Edits to a minibinder against a Bacillaceae anti-sigma factor antagonist

The target is an anti-sigma factor antagonist from Bacillaceae.

Target sequence: MSLTIDMLKEGSQMTLYVKGVLDISTTKILDQTLEEIGNIDQLVVDLEGLEFIDSTGVGSIINAIRLSEKQKCKLKLQGMNPMIHDIFDTLGVYYILETVQKEIV

Starting binder sequence: PDDDDEEERIRRKLKDFFELFERFFDFVEELLERNGSSDEAKEEARRKRGRSLKRLNNDAVKFFFKEYRRERREREKQ

Here is the predicted structure of the unmutated complex.
Amino acid sequence: MSLTIDMLKEGSQMTLYVKGVLDISTTKILDQTLEEIGNIDQLVVDLEGLEFIDSTGVGSIINAIRLSEKQKCKLKLQGMNPMIHDIFDTLGVYYILETVQKEIV
Amino acid sequence: PDDDDEEERIRRKLKDFFELFERFFDFVEELLERNGSSDEAKEEARRKRGRSLKRLNNDAVKFFFKEYRRERREREKQ
Repeated sequence: MSLTIDMLKEGSQMTLYVKGVLDISTTKILDQTLEEIGNIDQLVVDLEGLEFIDSTGVGSIINAIRLSEKQKCKLKLQGMNPMIHDIFDTLGVYYILETVQKEIV
Repeated sequence: PDDDDEEERIRRKLKDFFELFERFFDFVEELLERNGSSDEAKEEARRKRGRSLKRLNNDAVKFFFKEYRRERREREKQ
């Protein structure tokens, strides 16, 4: 099982292209990447290359939401396939994201 | 005993999932309190939490059993 994160910085926007499997064995890679991004105005997490996610992986996505609030940066999630979309919708991830983003000025 | 081990693994994932859900809805409600959000926003968060919890109870077992079977099939193909 493996996870690759490609980073693209464009001015004050950072895009993370998350590829592979996001689970208990790989979430530390994403968590460490999130701690390293520094000051930015917008973070985009692209999941088009994500093949599988479990509950631990969802926890890391929510950690990205918590980080966006702490650092007052805007966060966008994109590229979710139908399986990941259903998981995020069921867990309220989109509601959590929307609520946090409304609280950022 | 591979069936018992896998059932226990699924049960642990369900427990972790519910704990994650509670922690993150607690975070949302704390954020709204900290920011002095309206009573309507706080009530909406509570209603959403209740709806999401109901869906989680109904669907989480399906998601975890589906994840388990998919992982097993992938390993067996290799």

All structures and effects on binding described here come from computation, not experiment.

The first variant, F27→W/D59→F, ranks higher than the starting design. In the binder's first helix, W27 keeps the phenylalanine's contacts with target R66 and V100 but not E69. In the second helix, F59 rests against target T90, which the aspartate only grazed. Either larger side chain may bury more surface, but their effects are not separated. This variant becomes the running best.

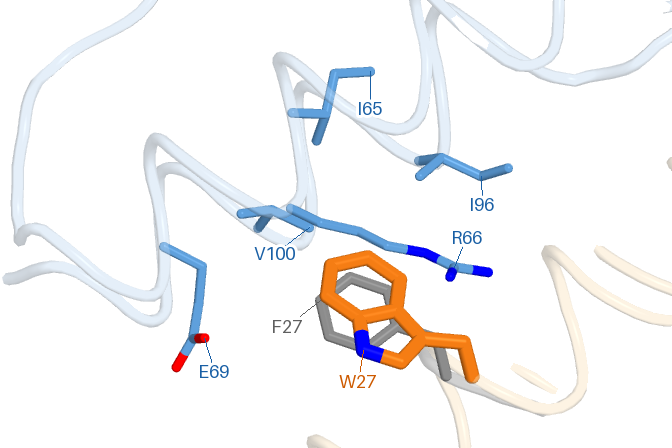
F27→W, with the old side chain in gray, the new one in orange and target I65, R66, E69, I96 and V100 in blue. Dashes in these pictures mark polar contacts in a single prediction; a bond that most other predictions lack is treated as absent in the text.

L20→T/F59→Q leaves predicted affinity about the same. The shorter T20 loses the leucine's contacts with target S55 and V58, while Q59 trades packing on target T90 for a hydrogen bond, and binder K62 gains a salt bridge to target D86. Losses and gains may cancel, and neither edit is kept.

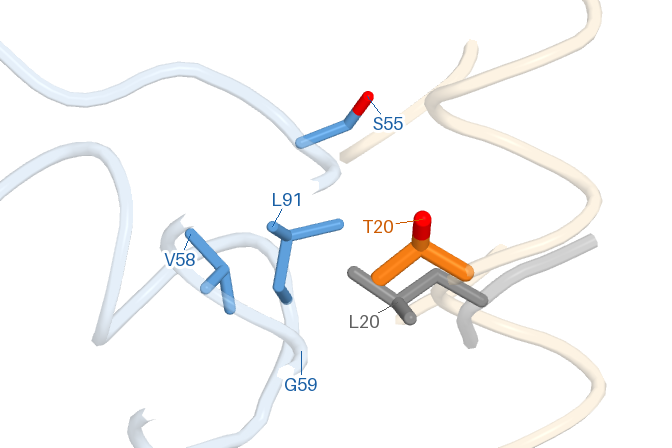
L20→T beside target S55, V58, G59 and L91.

V28→I/L32→R is predicted to impair binding severely. In the running best, these first-helix residues lie against target I96 and E103, respectively. The variant cannot be placed reliably on the target, so its contacts do not reveal which edit is responsible, and both are dropped.

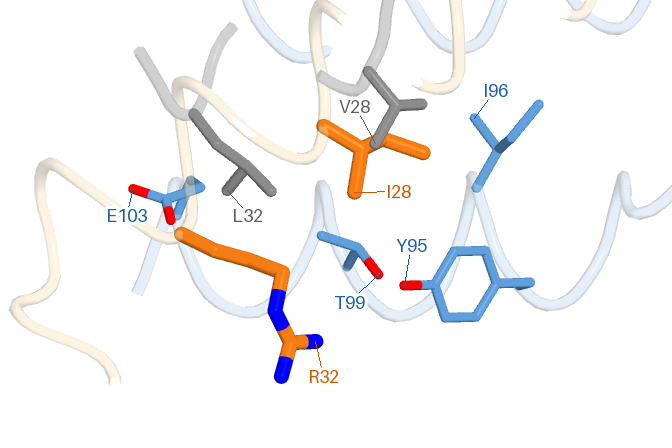
V28→I/L32→R with target Y95, I96, T99 and E103.

With W27→E, predicted affinity is far lower, and the edit is discarded. No dependable complex is obtained. Although glutamate could in principle pair with target R66, the result suggests that the broad ring lying against R66 and V100 matters more than a complementary charge.

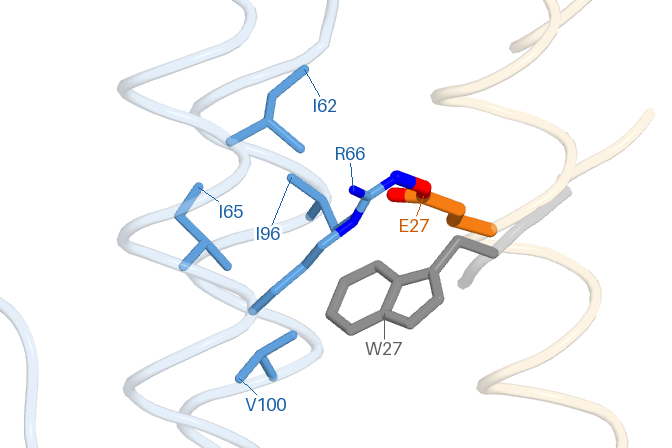
W27→E among target I62, I65, R66, I96 and V100.

L56→Q is predicted to be tolerated, with no clear gain. This second-helix position keeps its contact with target L91 and loses T90, while binder F21 picks up target V58 and I62. A strictly nonpolar side chain seems unnecessary here, but the running best retains leucine.

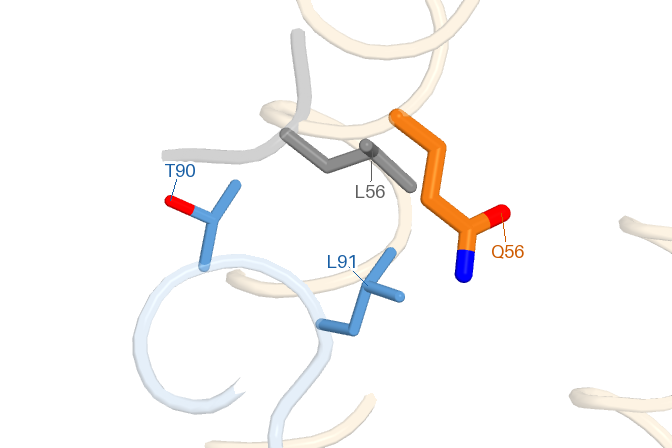
L56→Q next to target T90 and L91.

W27→Q/N35→D ranks far lower and is set aside. Its binding mode is uncertain. The edits remove the ring that covers target R66 and V100 and put an acid where asparagine hydrogen-bonds to target E103, so lost packing, charge repulsion or both could be responsible.

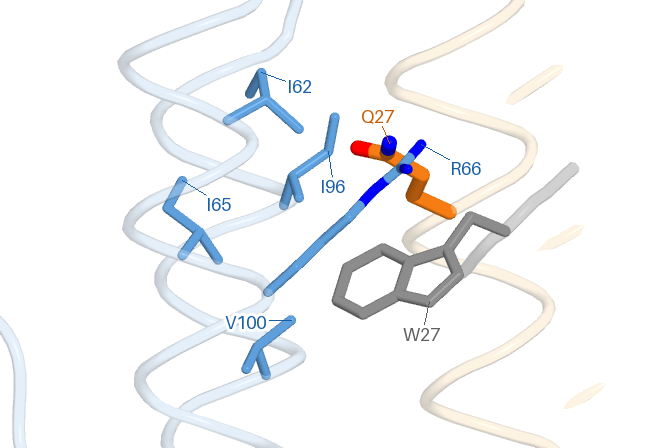
W27→Q, laid onto the earlier design's pose, with target I62, I65, R66, I96 and V100.

V28→A/E44→Q is expected to have little effect on affinity. Alanine still reaches target I96, and binder residue 44 only brushes target Y95 as either acid or amide. The valine's branches thus appear dispensable, although neither edit is adopted.

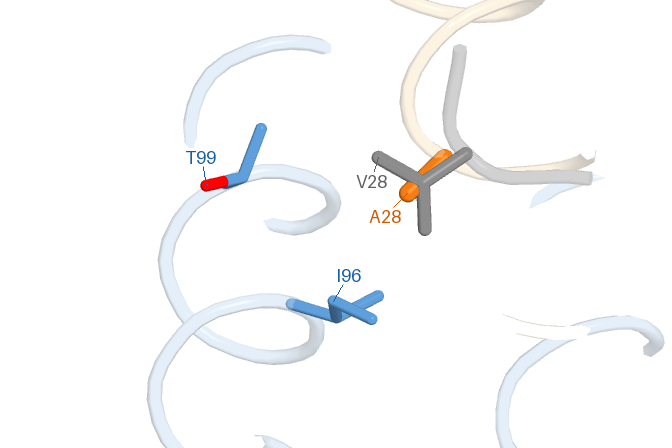
V28→A near target I96 and T99.

L31→N is predicted to be highly damaging and is rejected. The first-helix leucine lies against target E69 and E103, probably along the nonpolar stems of their side chains. The shorter, polar asparagine may be unable to supply that packing, and the variant has no well-defined placement.

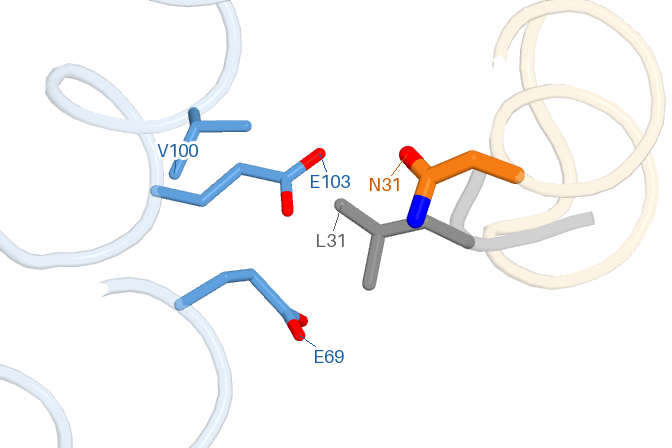
L31→N with target E69, V100 and E103.

L31→N/E44→Q also ranks far below the running best, which stays unchanged. Again the complex is too uncertain to interpret. Binder residue 44 had only a glancing contact with target Y95, and the loss of L31 alone is enough to account for the result.

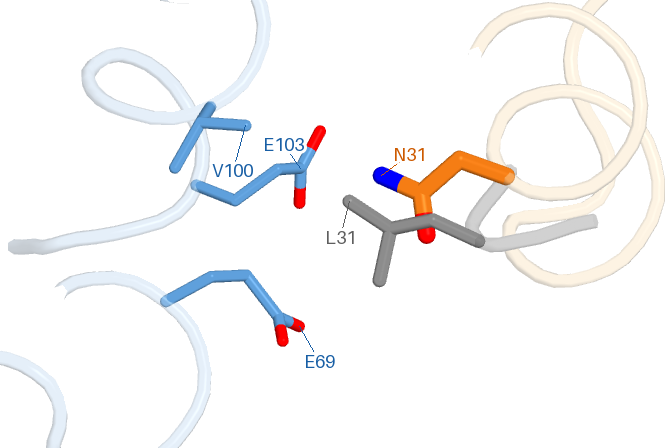
The L31→N edit of L31→N/E44→Q, beside target E69, V100 and E103.

F21→W/F24→I/L32→D/E44→D is expected to reduce affinity sharply and is not kept. Before the edits, binder F24 sits against target G59, I62 and I96, and binder L32 against target E103, while the other two positions are marginal. D32 might repel E103, but without a reliable structure no single edit can be blamed.

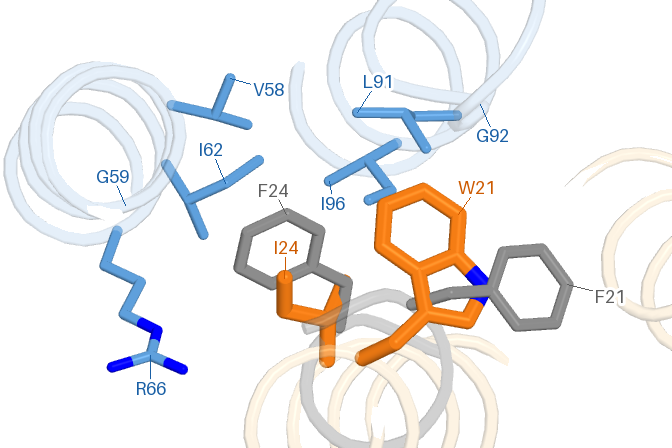
F21→W/F24→I among target V58, G59, I62, R66, L91, G92 and I96.

For R23→Y/F24→R/N35→S/R55→F, predicted affinity is much lower, and the running best stands. The replaced residues supplied the packing at position 24, a hydrogen bond to target E103 and a salt bridge to target D89. R24 would also bring positive charge near target R66. No trustworthy pose emerges to distinguish these possible causes.

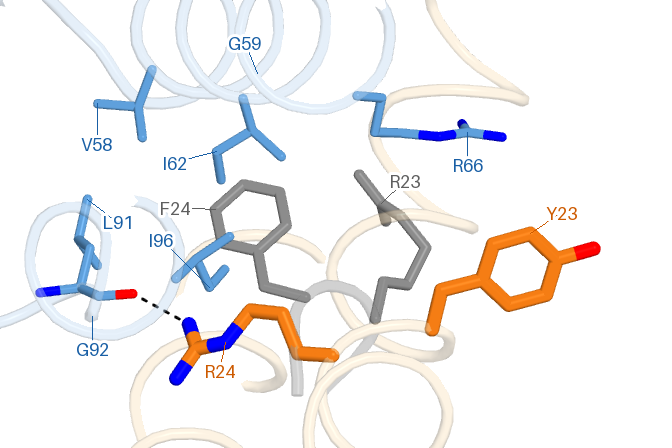
R23→Y/F24→R among target V58, G59, I62, R66, L91, G92 and I96.

F24→D is predicted to improve binding. The aspartate gives up the ring's contacts with target G59 and I96, stays against I62 and forms a salt bridge with R66. Neighboring binder F25 now contacts target I96. Position 24 evidently need not be aromatic, and an acid plausibly suits the nearby arginine. The edit joins the running best.

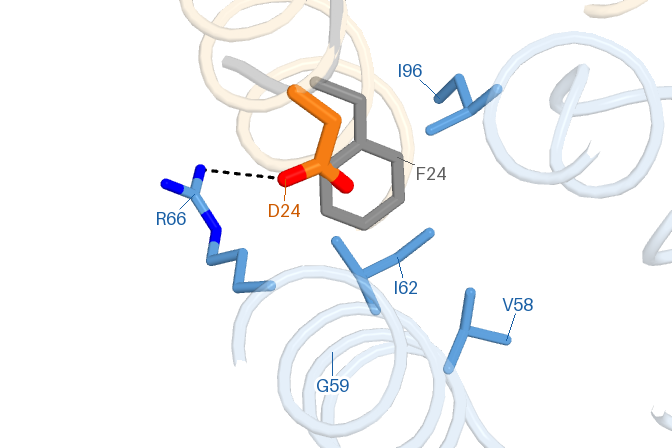
F24→D with target V58, G59, I62, R66 and I96.

K48→A is expected to enhance affinity greatly and is carried forward. Both side chains pack from the second helix against target Y95. Alanine favors helices and may fit the ring better than a long, charged lysine. The contacts themselves do not explain the gain, since binder L31 loses target V100 and binder R34 loses its salt bridge to target E69.

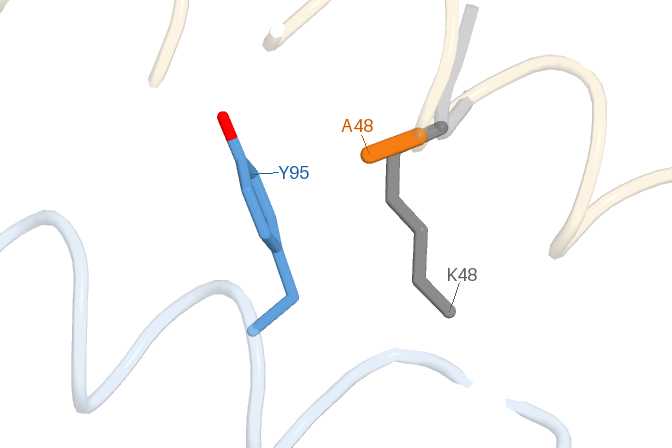
K48→A beside target Y95.

E6→V/R55→K ranks higher and becomes the running best. Binder position 6 has no persistent contact with the target before or after, and K55 preserves the arginine's salt bridge to target D89. The contacts therefore offer no reason for the gain, and neither edit can be credited alone.

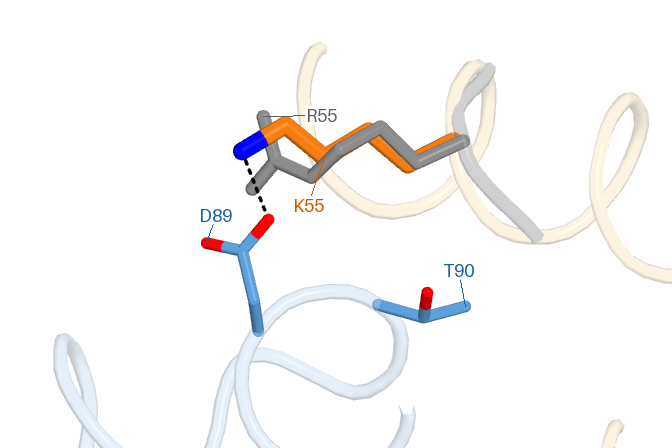
R55→K next to target D89 and T90.

L20→Q ranks about level with the running best and is not adopted. Glutamine keeps target S55 and exchanges V58 for G59, while binder F17 and F21 gain contacts with target D54 and L91, respectively. Target R66 loses its salt bridge to binder D24 but is also relieved of the nearby positive charge of binder R23, changes that may offset each other.

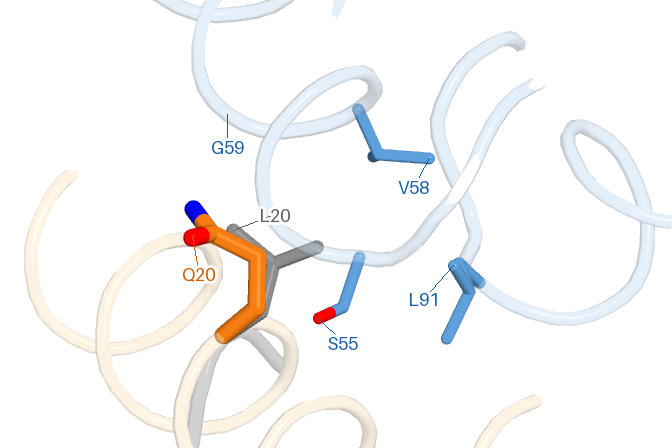
L20→Q with target S55, V58, G59 and L91.

L31→N, made on the current running best, is predicted to impair binding severely. The asparagine only skims target E69 and lacks the leucine's packing on E103. Binder F25, W27 and L32 also lose contact with target I96, I65 and E103, respectively. This suggests that L31, which is retained, helps seat a long stretch of the first helix.

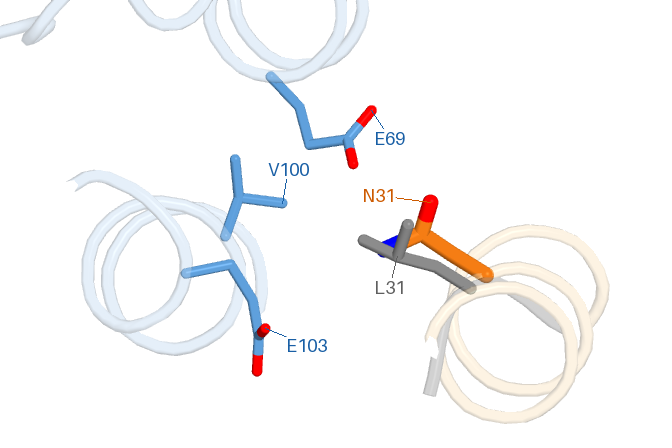
L31→N near target E69, V100 and E103.

D5→E/L20→Q/V28→L/K62→R is predicted to be advantageous, and all four edits are kept. L28 reaches target Y95 and T99 in addition to the I96 that valine touched. R62 forms a salt bridge with target D86, where the lysine had no stable contact. Q20 adds target G59 to S55 and V58, while position 5 stays off the interface. Since L20→Q alone was neutral, the wider packing and new charge pair are plausible contributors, though neither is isolated.

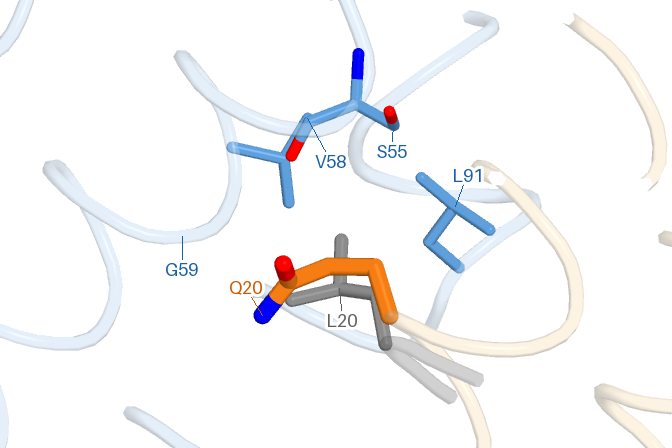
The L20→Q edit of D5→E/L20→Q/V28→L/K62→R, with target S55, V58, G59 and L91.

With F21→I, predicted affinity is lower, so phenylalanine stays. Isoleucine still touches target L91, but binder L56 loses that residue and binder Q20 loses target G59. New hydrogen bonds from binder S52 to the target backbone at T90 and G92 apparently do not compensate. The flat ring may support the surrounding packing better than a branched side chain.

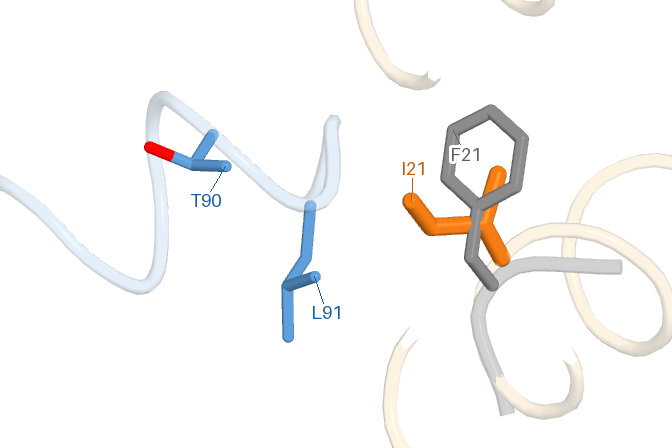
F21→I beside target T90 and L91.

The best design overall carries D5→E/E6→V/L20→Q/F24→D/F27→W/V28→L/K48→A/R55→K/D59→F/K62→R. It ranks far higher than the starting design, and its interface is predicted with confidence.

Final binder sequence: PDDDEVEERIRRKLKDFFEQFERDFDWLEELLERNGSSDEAKEEARRARGRSLKKLNNFAVRFFFKEYRRERREREKQ

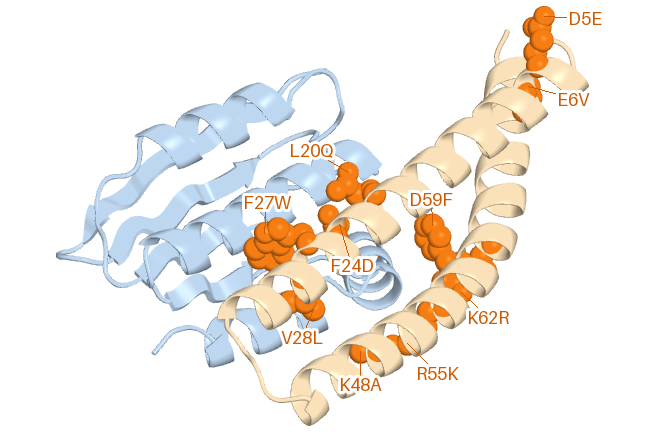
The final complex, with the target in pale blue, the binder in pale orange and side chains that differ from the start as orange spheres.

Against this target, the predictions favor a largely nonpolar face on the binder's first helix. The clearest preferences are an aromatic ring at 27 against target I65, R66 and V100, leucine at 31 against target E69, and phenylalanine over isoleucine at 21 against target L91. Binder F17 also meets L91, while binder F25 and L28 cover target Y95 and I96. Binder L32, N35 and S37 engage target E103 by packing or hydrogen bonding. At position 24, near target I62 and R66, aspartate is favored over phenylalanine, although its salt bridge is absent from the final model.

On the second helix, the predictions strongly favor alanine over lysine at 48, against target Y95. The best design also places basic residues at 55 and 62 opposite target D89 and D86, though their separate contributions are untested. Binder positions 20, 56 and 59 tolerate glutamine. The edits most clearly to avoid are glutamate at 27 and asparagine at 31. Glutamine at 27, arginine at 24, a charge at 32 and replacement of N35 also warrant caution, but they appear only alongside other edits in variants that rank far lower.